# Side-chain swaps in a minibinder against Phytoplasma YbeY

The binder covers a surface of the Phytoplasma endoribonuclease YbeY where strands bearing hydrophobic side chains meet a helix rich in aromatic residues. Aspartates and a polar loop border this patch. All structures here are modeled, so every effect on binding should be read as a prediction rather than a measurement.

Target sequence: MDVKIINNTNFEINNLSIVLTQIFQNLDIGKKMNIIFVSDKYMKKVNNFYLKKNYTTDVLAFNDYTNDISLGDILIALPKAFKQAIQHNIRDEQEISFLALHGYFHLKGYEDKTEESLCEMIDLQQKILKKHNLHFDYY

Starting binder sequence: MGDEELIEKMVRLLSSEKGRYALIRYAIYIHGAKSMDEALEKAYDILGRYFEEEGLDMKDLEAFIERVRNSKSLEEAREFVLKILRR

This is the structural model for those sequences.
Amino acid sequence: MDVKIINNTNFEINNLSIVLTQIFQNLDIGKKMNIIFVSDKYMKKVNNFYLKKNYTTDVLAFNDYTNDISLGDILIALPKAFKQAIQHNIRDEQEISFLALHGYFHLKGYEDKTEESLCEMIDLQQKILKKHNLHFDYY
Amino acid sequence: MGDEELIEKMVRLLSSEKGRYALIRYAIYIHGAKSMDEALEKAYDILGRYFEEEGLDMKDLEAFIERVRNSKSLEEAREFVLKILRR
């Protein structure tokens, strides 16, 4: 998959870009996807005003329904992701790759509304991460 | 057509889940845009495809794009898009 990474933050993301490109390069060959890093404030704005929700989230996915090559866009709240990596005692690239894969599976049509479907989705994410030495056992 | 009438029409035309996602995607790109030219280019790429796929009248998209073009600033253009999303 061809992944375009767009940085709408002030953080340096070169290592994250390399890691995410490596993860996705062998997934859905011939498809495209965008990953957009945003601030926590902007993510809250998207949730509150665009999706009419009252809480901040770490990842959102928006399908590109008009294109059979582009899956769509994934938003990641980068400062929140860094904080979560510290809280989970994992590397930044582990947490952010996990969030990117979560968004990817949402674009593929997977759901996480039940404990069972969430666990299945997480298992798929960790299997991919394991191939890249990025997996971890807890959330 | 005045702003309020155009806003109400765009809300109606983009009211489906697919339409709202297209408008949210455009709002994200215009938020990151560095110039009005970037903002206008992405309107055709994102909203134009939605209008074609849903068989919507391209004159309505052109009215929206012309209103964005005539904004006093990029920030006013962003605020106009937000007015549609907030409805």

The 87-residue binder faces the target mainly through helix 2, with helices 3 and 5 at the margins. Each mutant is made from, and compared with, the current lead, meaning the best design up to that point.

## I28M

Swapping Ile28 in helix 2 for methionine is predicted to be deleterious. The isoleucine nestles among target Ile36, Tyr42, Phe62 and Leu75. The mutant cannot be placed reliably on the target, so its contacts are unknown, but a longer, more flexible chain may fit this hydrophobic patch poorly. Ile28 stays.

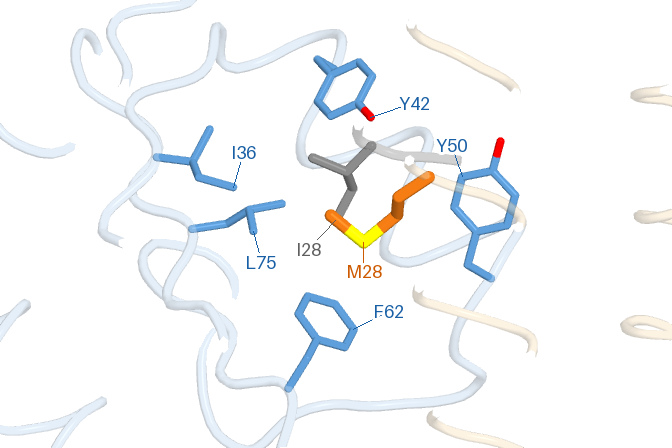
I28M is shown with the old side chain in gray, the new one in orange, and target Ile36, Tyr42, Tyr50, Phe62 and Leu75 in blue. Only one of the repeated predictions is pictured each time, with dashes for its possible hydrogen bonds; the discussion ignores those that don't recur across predictions.

## E53K

The charge reversal E53K, in helix 3, has a positive predicted effect. Glutamate and lysine both rest against target Thr66, so the contacts do not explain the gain. One possibility is that a positive charge better suits a loop that also carries target Asp64. This mutant becomes the current lead.

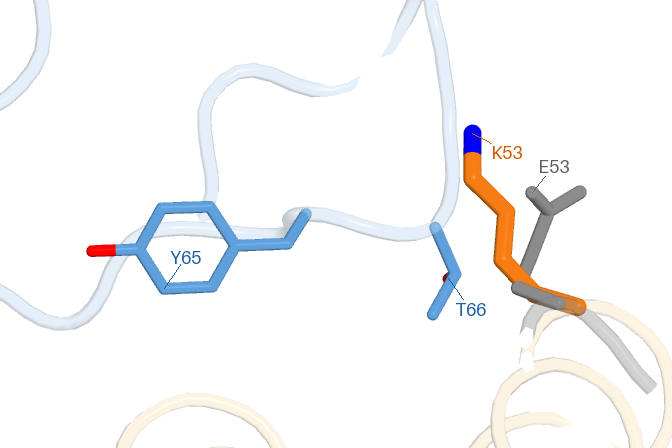
E53K beside target Tyr65 and Thr66.

## K18Q

K18Q, in helix 2, is predicted to be neutral. Glutamine lies against target Tyr65 just as lysine does, suggesting that this contact does not depend on a positive charge. The current lead keeps Lys18.

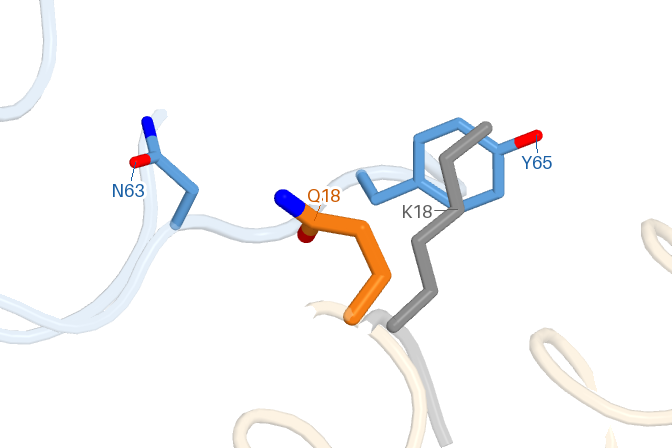
K18Q with target Asn63 and Tyr65.

## R25Y, A27F and L82M

Together, R25Y and A27F in helix 2 and L82M in helix 5 are predicted to be strongly deleterious. In the current lead, Arg25 touches target Phe62 and forms salt bridges with Asp64 and Asp73, Ala27 grazes target Tyr42, and Leu82 meets target Phe49. The mutant yields no trustworthy arrangement of the complex. Tyrosine cannot replace the salt bridges, and phenylalanine may crowd the interface, but the loss cannot be assigned to one swap. None is kept.

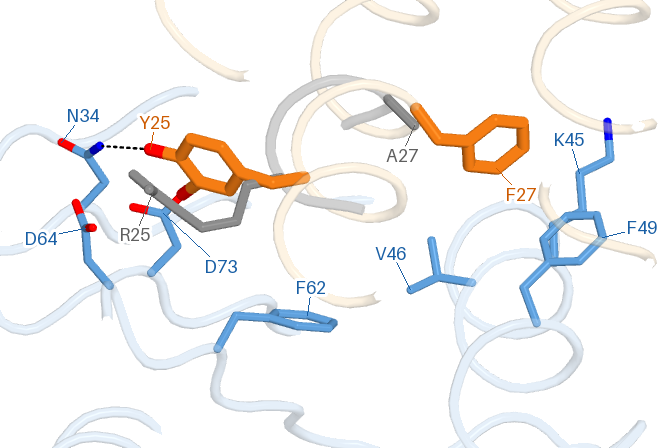
R25Y and A27F among target residues including Lys45, Phe49, Phe62, Asp64 and Asp73.

## Y29M

Methionine in place of Tyr29, in helix 2, is predicted to be beneficial. The tyrosine contacts target Ile6, Ile36 and Asp73 and hydrogen-bonds to Asn34 and Asp73. Methionine gives up those bonds and lies along target Ile6, Asn34 and Ile36. A pliable nonpolar chain may match this strand surface well enough to outweigh the lost polar contacts. Met29 is carried forward.

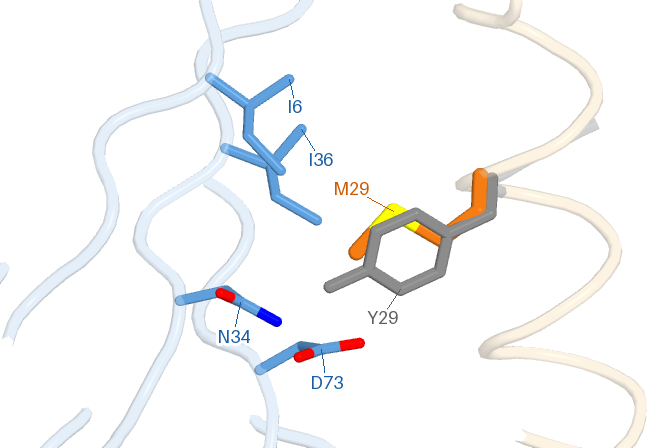
Y29M near target Ile6, Asn34, Ile36 and Asp73.

## Y21E, I24V and R49Q

The predicted effect of combining Y21E and I24V in helix 2 with R49Q in helix 3 is negative. Tyr21 touches target Phe62, Asn63 and Tyr65, whereas glutamate leaves Tyr65 and hydrogen-bonds to target Tyr50 and the Asn63 backbone. Val24 retains the contacts with target Tyr50 and Phe62. Gln49 exchanges a salt bridge to target Asp64 for hydrogen bonds to Thr66 and Asn67. Partly burying a carboxylate among aromatic rings may cost more than the new bonds repay, though the swaps are not separated here. The current lead is unchanged.

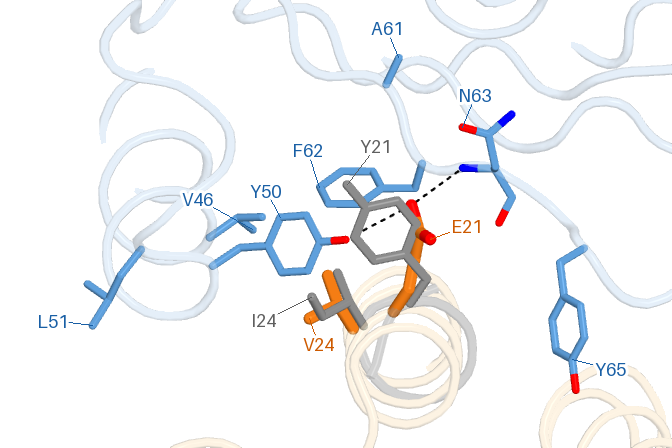
Y21E and I24V with target residues including Tyr50, Phe62, Asn63 and Tyr65.

## K18H, Y21W and A27F

A mutant carrying K18H, Y21W and A27F, all in helix 2, has a large negative predicted effect. His18 still meets target Tyr65. Trp21 keeps target Asn63 and reaches Tyr50 but loses Phe62 and Tyr65. Phe27 presses against target Tyr42 and Lys45, where alanine only skims that helix. The combined bulk may keep helix 2 from seating well, and the mutant is set aside.

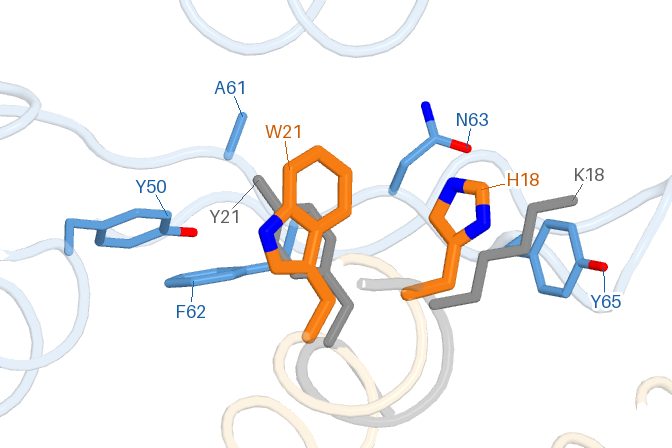
Y21W and K18H near target Tyr50, Phe62, Asn63 and Tyr65.

## H31S

Shortening His31 of helix 2 to serine is predicted to be deleterious. Both residues contact target Tyr42, so no lost partner accounts for the result, although serine presumably covers less of the ring. His31 is retained.

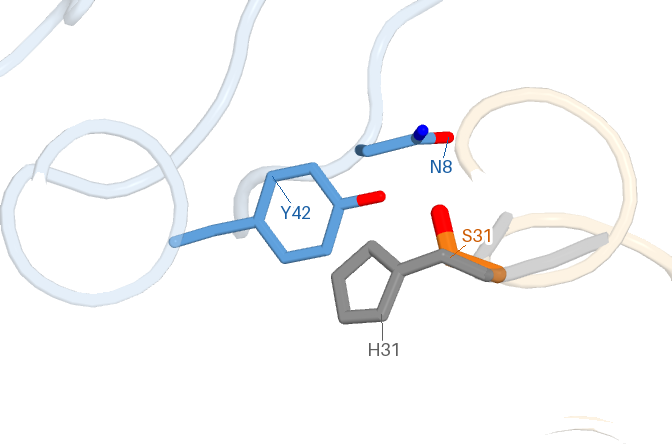
H31S beside target Asn8 and Tyr42.

## Y21H, A27W and L85F

For Y21H and A27W in helix 2, made with L85F in helix 5, the predicted effect is negative. His21 keeps target Phe62 and Tyr65, loses Asn63 and hydrogen-bonds to Tyr50. Trp27 spreads over target Tyr42, Lys45 and Val46, while position 85 shifts from target Tyr50 to Phe49. A large ring at position 27 again accompanies a loss, which suggests crowding without isolating it. These swaps are dropped.

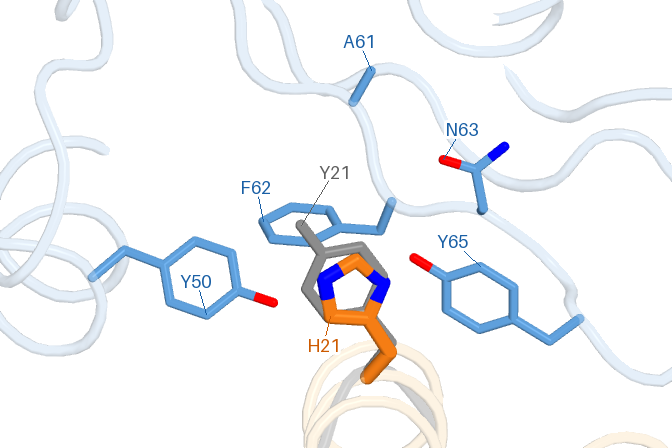
Y21H with target Tyr50, Phe62, Asn63 and Tyr65.

## Y21T

On its own, Y21T is predicted to be beneficial. Threonine preserves the contacts with target Phe62 and Tyr65 and gives up Asn63. Nearby, binder Arg20 gains a hydrogen bond to the backbone of target Phe49, while binder Arg25 fits less closely against target Asp73. A compact, branched residue may let helix 2 settle more comfortably against the target's rings. Thr21 joins the current lead.

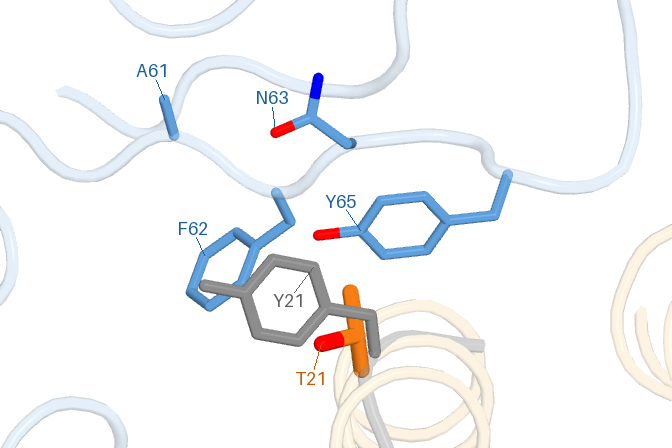
Y21T near target Ala61, Phe62, Asn63 and Tyr65.

## H31D

Aspartate at position 31 has a neutral predicted effect. It maintains the histidine's contact with target Tyr42, adding hydrogen bonds to Tyr42 and Tyr50 and a salt bridge to Lys45. However, binder Ile28 loses target Ile36 and Tyr42, and binder Arg20 loses its backbone hydrogen bond and approaches the like-charged target Lys52. Gains and losses plausibly cancel, and His31 stays.

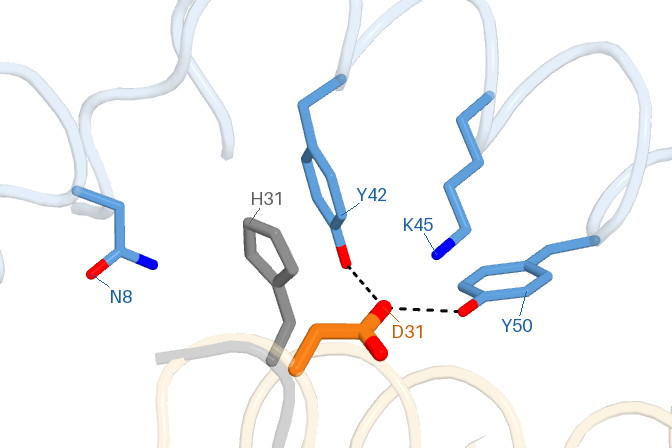
H31D among target Asn8, Tyr42, Lys45 and Tyr50.

## R25I, I28V and Y50F

R25I and I28V in helix 2, combined with Y50F in binder helix 3, are predicted to be deleterious. Ile25 touches target Phe62 and Asp73 but cannot form the arginine's salt bridges. Val28 loses target Val46 and Phe62 while gaining a backbone hydrogen bond to Asn8. Binder residue 50 moves from target Thr66 to Tyr65. Depriving the aspartates of their positive partner is a plausible cause, though the other swaps may contribute. The current lead stands.

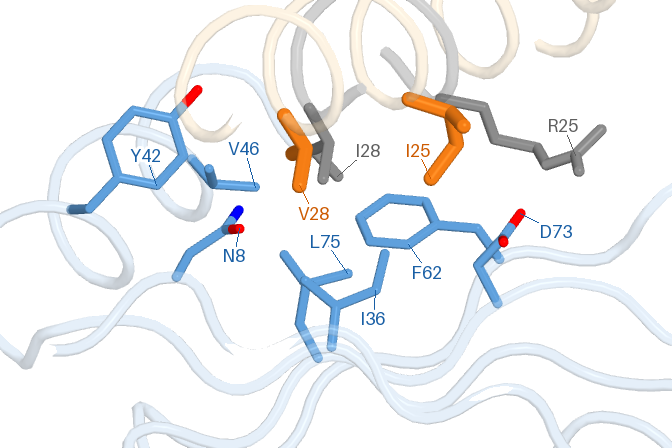
I28V and R25I with target residues including Ile36, Tyr42, Phe62, Asp73 and Leu75.

## R49Q

Taken alone, R49Q is predicted to be neutral. Glutamine stays against target Thr66, as arginine does, and adds hydrogen bonds to Thr66 and Asn67. Such bonds at the edge of an interface may earn little because they replace bonds to water. Arg49 remains.

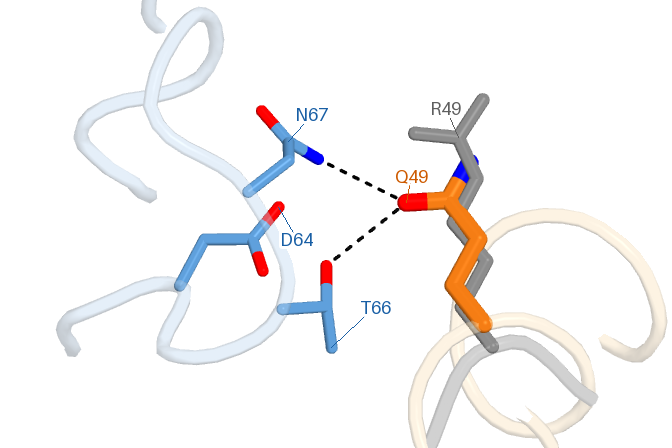
R49Q beside target Asp64, Thr66 and Asn67.

## I28V

The single swap I28V has essentially no predicted effect. Valine holds on to target Ile36 and Leu75 but no longer reaches Tyr42, Val46 or Phe62. Set beside the methionine result, this suggests that a compact, β-branched shape matters more here than reach. The current lead keeps Ile28.

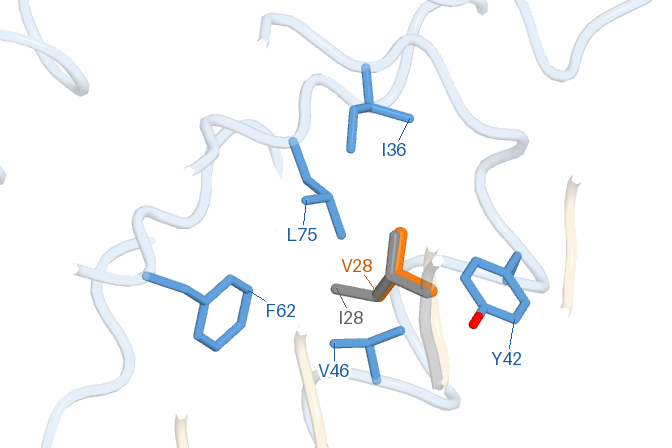
I28V among target Ile36, Tyr42, Val46, Phe62 and Leu75.

## H31W

Enlarging His31 to tryptophan gives a negative predicted effect. The contact with target Tyr42 persists and binder Arg49 gains a hydrogen bond to target Thr66, but binder Arg20 loses its bond to the target Phe49 backbone. With serine also unfavorable and aspartate tolerated, the position seems to suit a medium-sized polar residue. The swap is not kept.

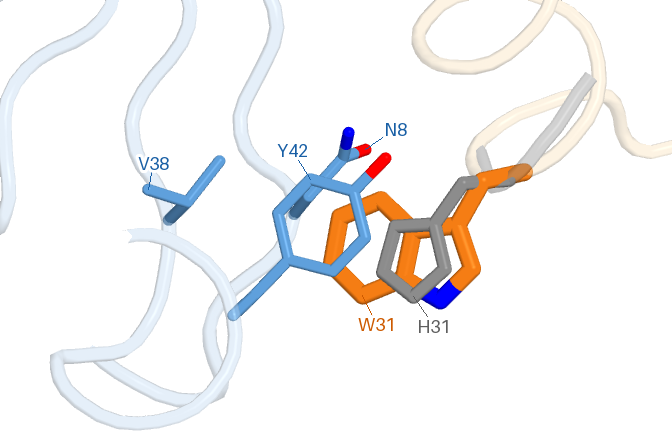
H31W near target Asn8, Val38 and Tyr42.

## L14F, T21I and L82S

The combination of L14F in helix 1, T21I in helix 2 and L82S in helix 5 is predicted to be beneficial. Neither residue at position 14 makes a lasting contact with the target. Ile21 keeps target Phe62 and releases Tyr65. Leu82 lies against target Lys45 and Phe49, whereas serine touches and hydrogen-bonds to target Tyr50.

Binder Leu85 now also meets target Tyr50, binder Arg20 shifts its hydrogen bond to that residue's backbone, and binder Arg49 bonds to target Thr66. The gain could reflect this rearrangement, a more hydrophobic partner for Phe62, or a change within the binder. All three swaps enter the current lead.

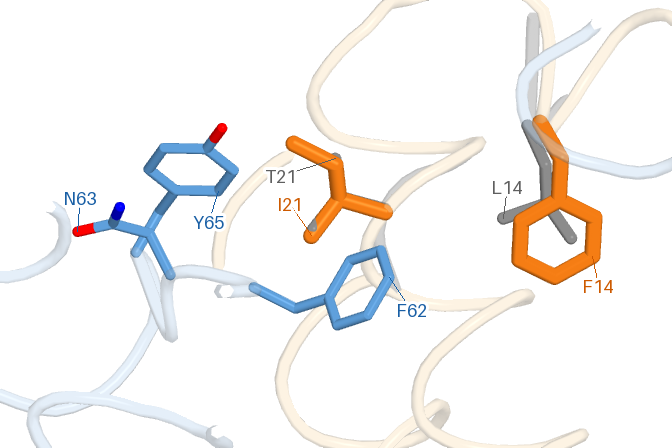
T21I and L14F with target Phe62, Asn63 and Tyr65.

## S82A

Replacing Ser82 with alanine is predicted to be neutral. Alanine still touches target Tyr50 but lacks the hydroxyl to hydrogen-bond with it. That bond therefore appears dispensable, and a small side chain may be enough. Ser82 stays.

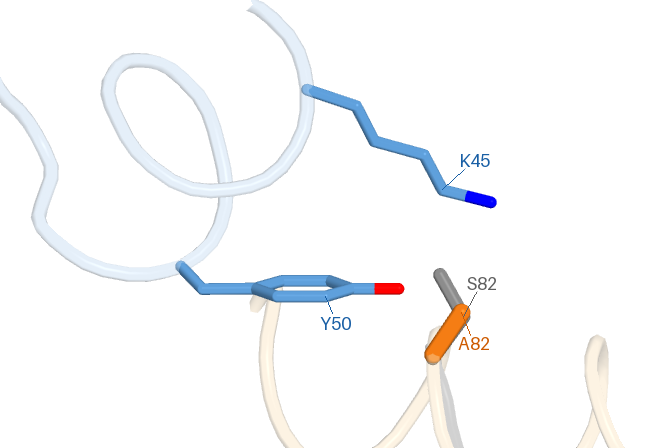
S82A beside target Lys45 and Tyr50.

## H31E, D45E and L85M

H31E in helix 2, D45E in helix 3 and L85M in helix 5 have a negative predicted effect together. Glu31 keeps target Tyr42 but loses Asn8, position 45 has no persistent target contact in either form, and Met85 leaves target Tyr50 for Phe49. Binder Glu17 and Ile21 gain contacts with target Tyr50, but Arg20 loses its bond to that residue's backbone, and Arg49 loses its polar links to target Asp64 and Thr66. Changes this dispersed point to no single swap, and none is carried forward.

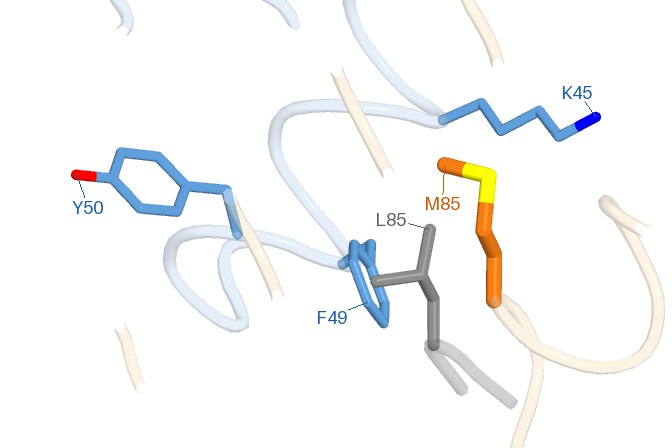
L85M near target Lys45, Phe49 and Tyr50.

## R49P

R49P, in helix 3, is predicted to be neutral. Proline remains against target Thr66 but forfeits the hydrogen bond to it and the salt bridge to target Asp64. As with glutamine, the result suggests that this arginine contributes little. Proline often strains a helix, although no net penalty is evident here. Arg49 is retained.

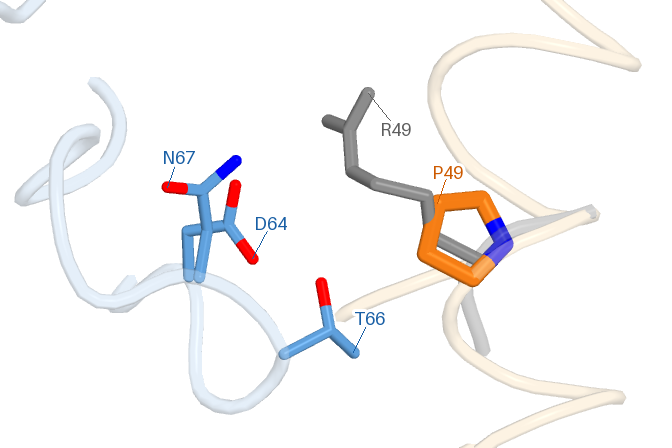
R49P beside target Asp64, Thr66 and Asn67.

## L14F, Y21I, Y29M, E53K and L82S together

The best design of the series differs from the start by these five swaps. Their combined predicted effect is strongly positive, and the interface is modeled with confidence.

Final binder sequence: MGDEELIEKMVRLFSSEKGRIALIRYAIMIHGAKSMDEALEKAYDILGRYFEKEGLDMKDLEAFIERVRNSKSLEEAREFVSKILRR

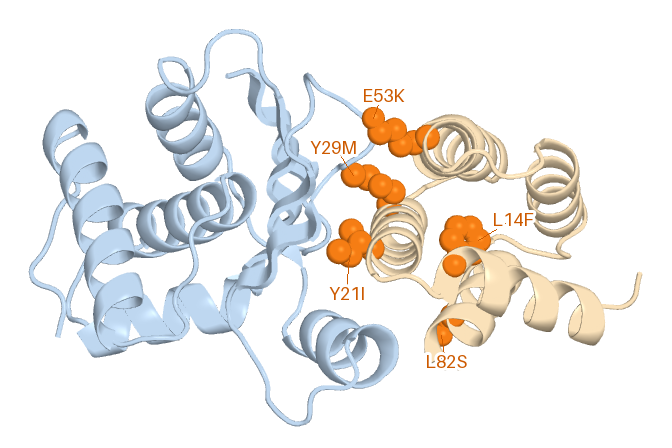
The whole final complex, with the target in pale blue, the binder in pale orange, and side chains that differ from the start as orange spheres.

## What the predictions favor against YbeY

Helix 2 carries the modeled interface. The predictions favor a compact, β-branched residue at position 21, threonine or isoleucine, against target Phe62, which binder Ile24 also covers. Position 28 suits isoleucine or valine against target Ile36 and Leu75, and position 29 prefers methionine to tyrosine near target Ile6. Arg25 pairs with target Asp64 and Asp73 and seems worth preserving, although it is only ever replaced alongside other swaps. Position 31 accepts histidine or aspartate beside target Tyr42.

At the margins, lysine is favored over glutamate at position 53. Serine or alanine serves at position 82, which joins Leu85 against target Tyr50. Position 18 tolerates glutamine, and position 49 glutamine or proline.

The predictions argue against methionine at position 28 and serine or tryptophan at position 31. On the weaker evidence of combined swaps, they also disfavor large aromatic residues at position 27, glutamate, histidine or tryptophan at position 21, and replacing Leu85. Added hydrogen bonds do not reliably improve predicted binding, and the fit of side chains to the hydrophobic patch appears to matter more.